The starting design is a 78-residue helical minibinder, and its target is a DUF4258 domain-containing protein from Oribacterium. The binder's first two helices make most of the contact, lying across the target's strands and the loops and helices around them.

Starting design: GLSVEQLFLLHGLNPRAFALEYLEEGDFNAEEAEEEFRERAEEVVEESEDPEEAEELAEEYIEAFREFLEEFGLPPSQ

Target: MDLTDIIGFSDSDRILISQHAKNRMFERSINLEDILSCLAECDIIAKYEDDKPFPSCLVLGKDKHGKAIHIVISKNEGYIYLITAYYPNDEIWKEGYRERR

Co-folded model of the target and the binder:
């Protein structure tokens, strides 16, 4: 999965969000606009080629207010599956949120 | 219909993602996380046209989840 698979996805009809991910987004006050803002201009900071059930990646971008956000996604059969989204914890991630401490 | 793997994906049952969420929340109990994973996996089994495959994958994914907890330096589930 490359940036070209992600950046062109401004259409929410091609993003599938699990009930698990919806619950986490609600708890974290993350809405669809934040996801779309991130996916429109993000960096892939880790590729998990061996992930189950499908390969996944961690992307770093900005929510609609410019706050750094992490999103884990998989791509399958023309859809992006939103696995989870969270605001990275400064105690876990180095400044810039690209590498764990 | 969806394959068993696609059902797991749609339910958000990615072992790494579960472990990452545990890491990010700090107070998340690994035993509770594994119980949630198992409960959601039972839903996949019930929805699947191949429940034996779904059960086999669920156990594989739970083992992967435990391995990620170790990789992240988190206490393993009991």
């Amino acid at each position: 999965m490359d940036l070209t698979d992600i950046i062109g996805f401004s259409d929410s009809d091609r993003i599938l969000i699990s009930q698990h991910a919806k619950n986490r987004m609600f708890e974290r006050s993350i809405n669809l606009e934040d996801i779309l803002s991130c996916l429109a201009e993000c960096d892939i900071i880790a590729k998990y080629e061996d992930d189950k059930p499908f390969p996944s990646c961690l992307v770093l971008g900005k929510d609609k207010h410019g706050k750094a956000i992490h999103i884990v996604i998989s791509k399958n059969e023309g859809y992006i599956y939103l696995i989870t989204a969270y605001y990275p914890n400064d105690e876990i991630w180095k400044e810039g949120y690209r590498e764990r401490r | 219909g969806l394959s068993v793997e696609q059902l797991f994906l749609l339910h958000g049952l990615n072992p790494r993602a579960f472990a990452l969420e545990y890491l990010e929340e700090g107070d998340f109990n690994a035993e509770e996380a594994e119980e949630e994973f198992r409960e959601r996996a039972e839903e996949v089994v019930e929805e699947s046209e191949d429940p034996e495959e779904a059960e086999e994958l669920a156990e594989e994914y739970i083992e992967a989840f435990r391995e990620f907890l170790e990789e992240f330096g988190l206490p393993p589930s009991q």

On the first helix, binder E5, F8 and L9 gather around a target loop carrying P53 and F54. On the second, binder E21 meets target H20, R24 and T84, while binder E24 reaches target Y86, N89 and W93. All structures and binding effects here are computed rather than measured. Each round makes one mutation in the template, meaning the best design so far.

Round 1 is E5Y. Binder E5 rests against target P53 and F54. Where E5Y is made, predicted affinity is preserved, and the template stays. Tyrosine touches the same residues, so an aromatic ring seems to offer them little beyond what glutamate's carbons already provide.

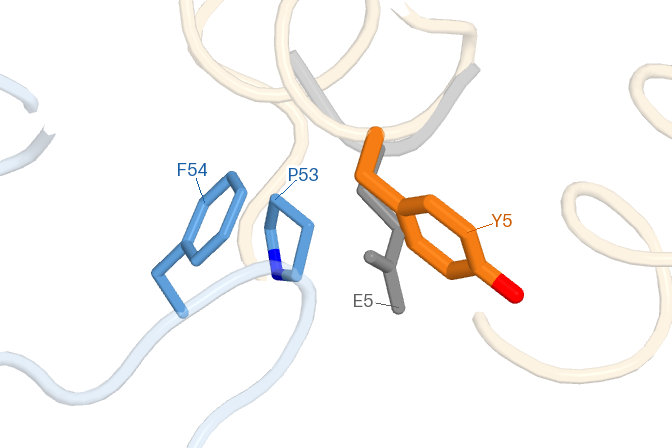
E5Y beside target P53 and F54, with the old side chain gray, the new one orange and target residues blue. Only one of the repeated predictions is pictured each time, with dashes for its possible hydrogen bonds; the text counts only contacts that most of the models share.

Round 2 is H11Q. Binder H11, on the first helix, only grazes target S18 and H20. Under H11Q, predicted affinity goes up, and this design becomes the template. Q11 forms a backbone-to-backbone hydrogen bond with target H20, and binder L10 does likewise with target Q19. Binder E21 gains a salt bridge to target R28, while binder R40 loses its packing against H20. Since the new hydrogen bonds use main-chain atoms, the flexible glutamine probably helps by letting the backbones settle together.

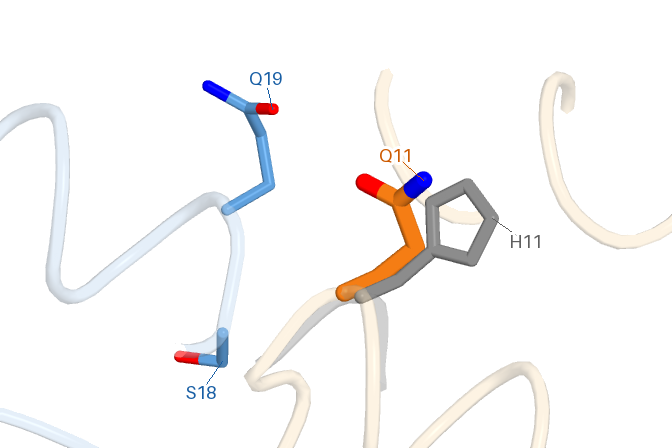
H11Q with target S18 and Q19.

Round 3 is L23M. Binder L23, on the second helix, leans on target I92 and R100. Assuming the binder acquires L23M, the complex is predicted to be as stable as before, so leucine stays. Methionine keeps the same partners, suggesting that either medium-sized hydrophobic side chain will do.

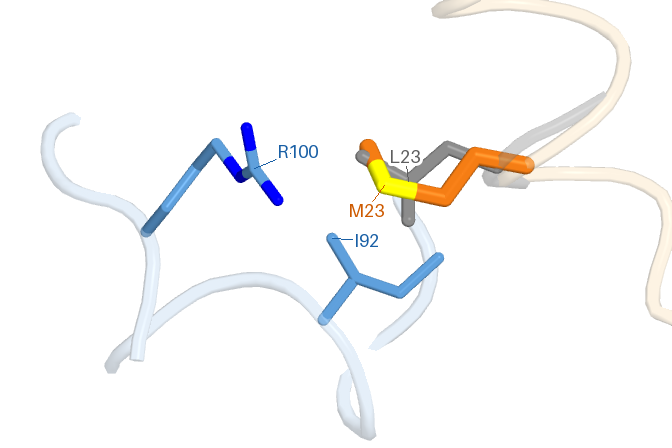
L23M with target I92 and R100.

Round 4 is G26L. Binder G26 sits in a loop without lasting target contact. G26L yields a binder expected to grip just as firmly as the template, and it is not kept. Leucine merely brushes target N89 and E91, polar residues that likely offer it little hydrophobic burial.

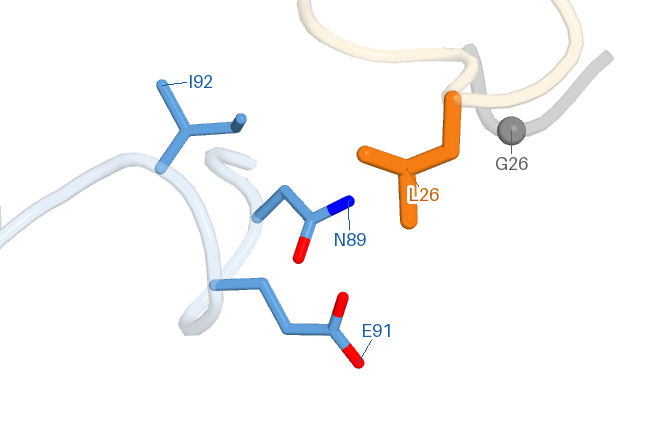
G26L with target N89, E91 and I92.

Round 5 is R40K. Binder R40, on the third helix, now lies just within reach of target Q19 and N23. Given R40K, the model expects unaltered binding, and the template stands. Lysine keeps the charge and the same faint contacts, so arginine's guanidinium group appears dispensable.

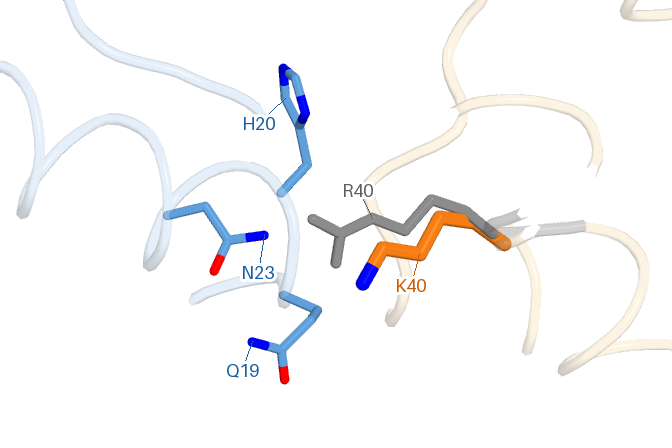
R40K with target Q19, H20 and N23.

Round 6 is L9F. Binder L9 nestles among target P53, F54, N76 and Y81. Where L9F is made, predicted affinity drops sharply, so leucine stays. Phenylalanine keeps F54 and Y81 and reaches target I83, but gives up P53 and N76. Binder Q6 also loses its hydrogen bonds to target N76 and E77, and binder L10 comes off Y81. The ring is probably too bulky for this spot and displaces its neighbours along the helix.

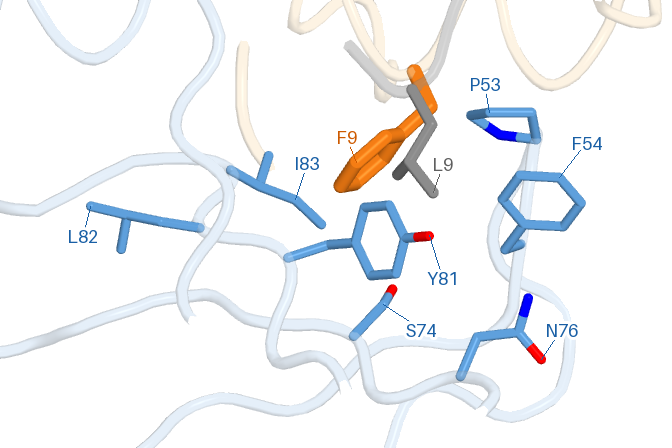
L9F with target P53, F54, N76, Y81 and I83.

Round 7 is F8L. Binder F8 lies against target P53. Under F8L, predicted affinity goes down, and the mutation is dropped. Leucine hardly reaches P53, and binder P15 loses contact with target K52. Aromatic rings pack well against proline, and the smaller aliphatic side chain likely cannot cover it as fully.

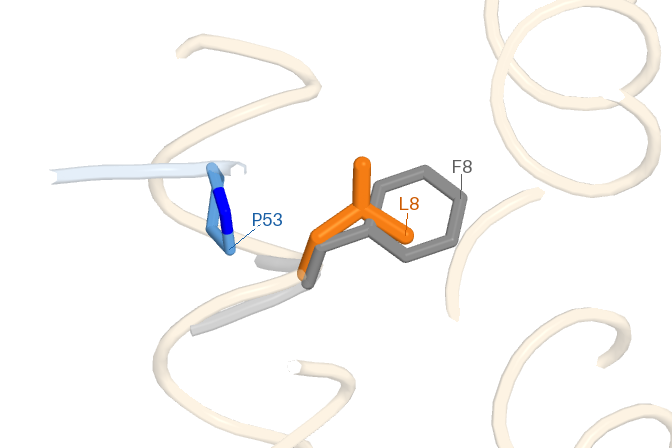
F8L with target P53.

Round 8 is L20K. Binder L20, on the second helix, makes glancing contact with target Y48, V72 and Y86. Assuming the binder acquires L20K, the modelled complex is about as stable as before, and the template is unchanged. Lysine skims target Y86 and W93, while binder L23 loses target I92. Position 20 seems loosely enough packed to accept a charge.

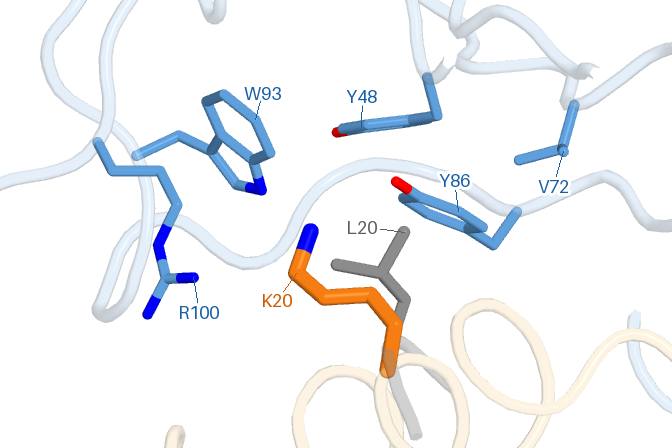
L20K with target Y48, V72, Y86 and W93.

Round 9 is F8W, again replacing the phenylalanine that covers target P53. F8W yields a binder predicted to grip far less firmly than the template, so F8 stays. The whole binder shifts: tryptophan lands on target L16 and Y81, binder E5 leaves target P53 and F54, and binder L10 and Q11 end up against P53. Together with F8L, this suggests a site that needs the right size and shape, with aromaticity alone being insufficient.

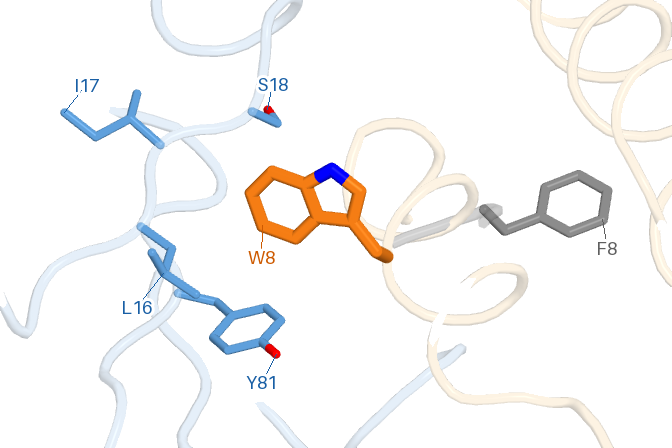
F8W with target L16, I17, S18 and Y81, the old binder laid onto the new pose.

Round 10 is F72Q. Binder F72, on the fourth helix, has only marginal contact with target R100 in this template. Given F72Q, the model expects greatly diminished binding, and the mutation is discarded. Glutamine finds no steady partner. Farther away, binder N14 loses its hydrogen bond to target D51, and binder R16 moves its salt bridge from D51 to target D50. The faint original contact does not explain so large a loss; phenylalanine may be supporting the binder's own fold.

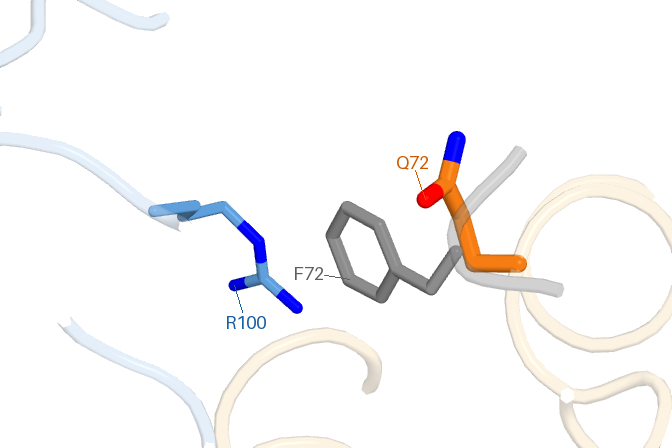
F72Q with target R100.

Round 11 is A17M. Binder A17, on the second helix, sits against target V72. Where A17M is made, predicted affinity slips, so alanine stays. Methionine adds contacts with target Y48 and I83, but binder L23 loses target R100, and binder E25 ends up near the like-charged target E27. The longer side chain may be acting as a wedge, gaining local contact at the expense of the helix's overall fit.

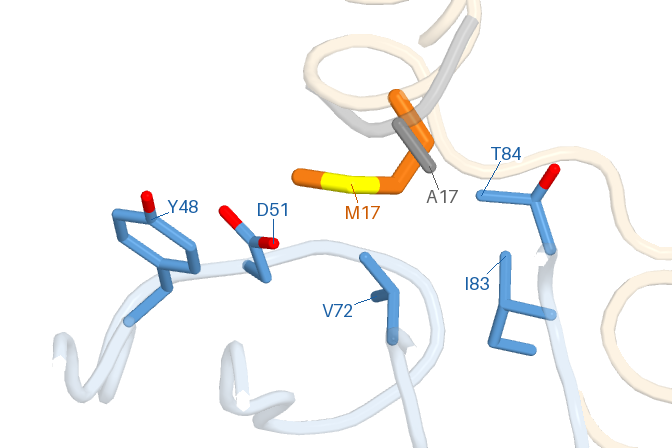
A17M with target Y48, V72 and I83.

Round 12 is N14S. Binder N14, in the loop between the first two helices, hydrogen-bonds to target D51 and the backbone of target K52. Under N14S, predicted affinity goes up, and the template now carries both H11Q and N14S. Serine keeps only the bond to D51. Binder R16 trades its salt bridge with D51 for one with target D50 and adds a backbone hydrogen bond with D51. Binder L20 settles against target Y48, though binder Q6 leaves target F54. The shorter side chain plausibly lets the loops fit more closely. R16 made the same switch under F72Q, so that alone is unlikely to explain the gain.

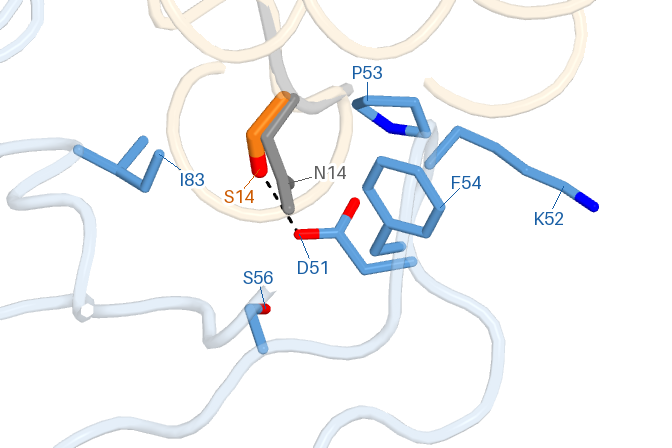
N14S with target D51, K52, P53 and F54.

Round 13 is Y61D. Binder Y61, on the fourth helix, covers target K52 and P53. Assuming the binder acquires Y61D, the complex is predicted to be less stable, and tyrosine is retained. Aspartate touches K52 without forming a salt bridge and loses P53, while binder E60 loses its own salt bridge to K52. A broad ring apparently serves this lysine and proline better than a short acid.

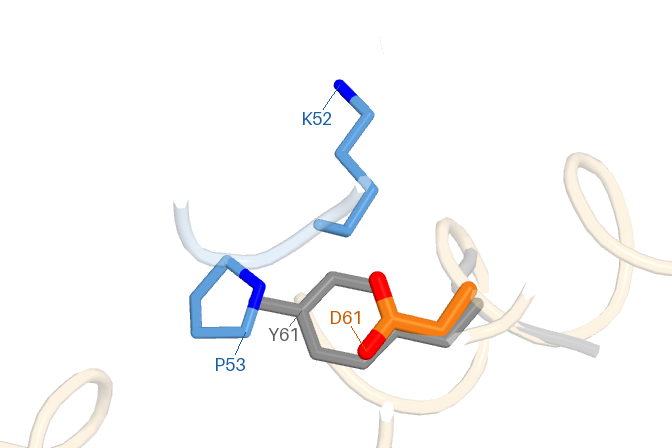
Y61D with target K52 and P53.

Round 14 is F72N. In the current template, the backbone of binder F72 hydrogen-bonds to target R100. F72N yields a binder expected to grip less firmly, so F72 stays. Asparagine touches R100 without that bond, and binder L23 loses both target I92 and R100. With both amides faring poorly, a reasonable inference is that phenylalanine's hydrophobic bulk holds this part of the binder in position.

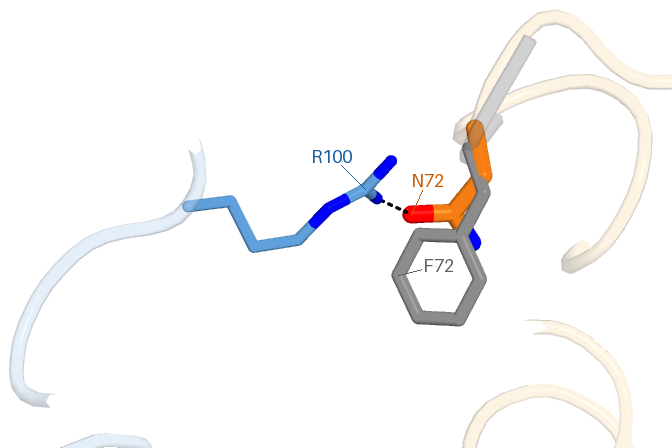
F72N with target R100.

Round 15 is E21D. Binder E21 hydrogen-bonds to target H20 and T84, forms salt bridges with target R24 and R28, and lies against H20, R24 and T84. Given E21D, the model expects diminished binding, and glutamate is kept. Aspartate preserves those polar bonds but loses the packing against H20. Binder S14 loses its hydrogen bond to target D51, and binder E24 loses a backbone one with target N89. The shorter acid probably has to pull the helix out of place to reach the same partners.

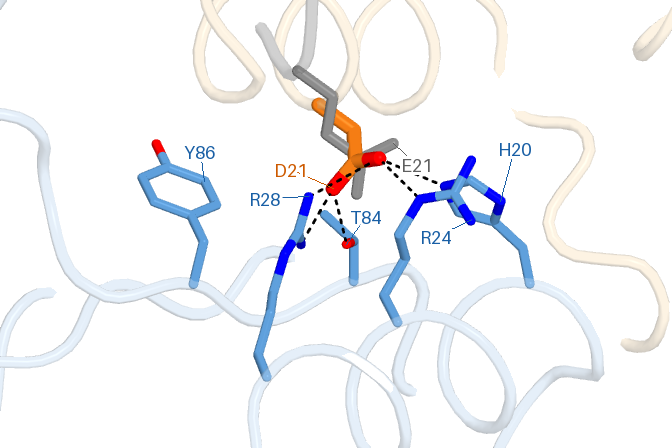
E21D with target H20, R24, R28 and T84.

Round 16 is P15S. Binder P15 begins the second helix and presses against target K52. Where P15S is made, predicted affinity falls steeply, so proline stays. Serine gains backbone hydrogen bonds with target D51 and K52, yet binder F8 loses target P53 and binder L9 loses target N76. Proline's rigidity likely fixes the turn that positions the first helix, which the extra bonds do not make up for.

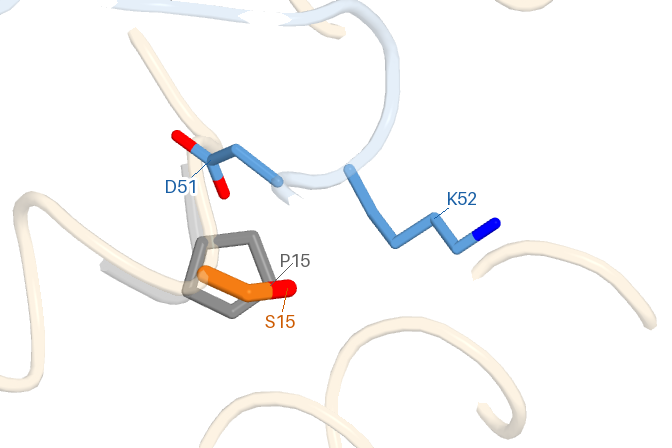
P15S with target D51 and K52.

The best design overall carries H11Q and N14S. It is predicted to bind far better than the starting design, with a confidently modelled interface.

Final design: GLSVEQLFLLQGLSPRAFALEYLEEGDFNAEEAEEEFRERAEEVVEESEDPEEAEELAEEYIEAFREFLEEFGLPPSQ

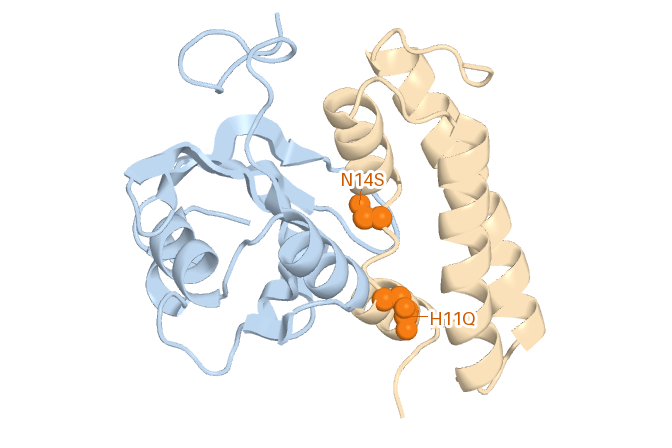
The final complex, with the target pale blue, the binder pale orange and side chains that differ from the start as orange spheres.

For this target, the predictions favor close-fitting hydrophobic cover around its K52, P53 and F54: phenylalanine at binder position 8, leucine at 9, proline at 15 and tyrosine at 61. They favor glutamine at binder position 11, where the backbone meets target H20, and a small serine at 14 beside target D51. Glutamate at binder position 21 has the charge and reach for target H20, R24, R28 and T84, and phenylalanine is preferred at 72 despite its limited contact. Binder Q6, R16 and E24 supply further polar bonds, though none is mutated here. Binder positions 5, 20, 23, 26 and 40 accept the substitutions tried without predicted gain.

The predictions argue against extra bulk at binder positions 8, 9 and 17, shorter side chains at 8, 21 and 61, polar amides at 72, and giving up the proline at 15, even when a replacement adds contacts of its own.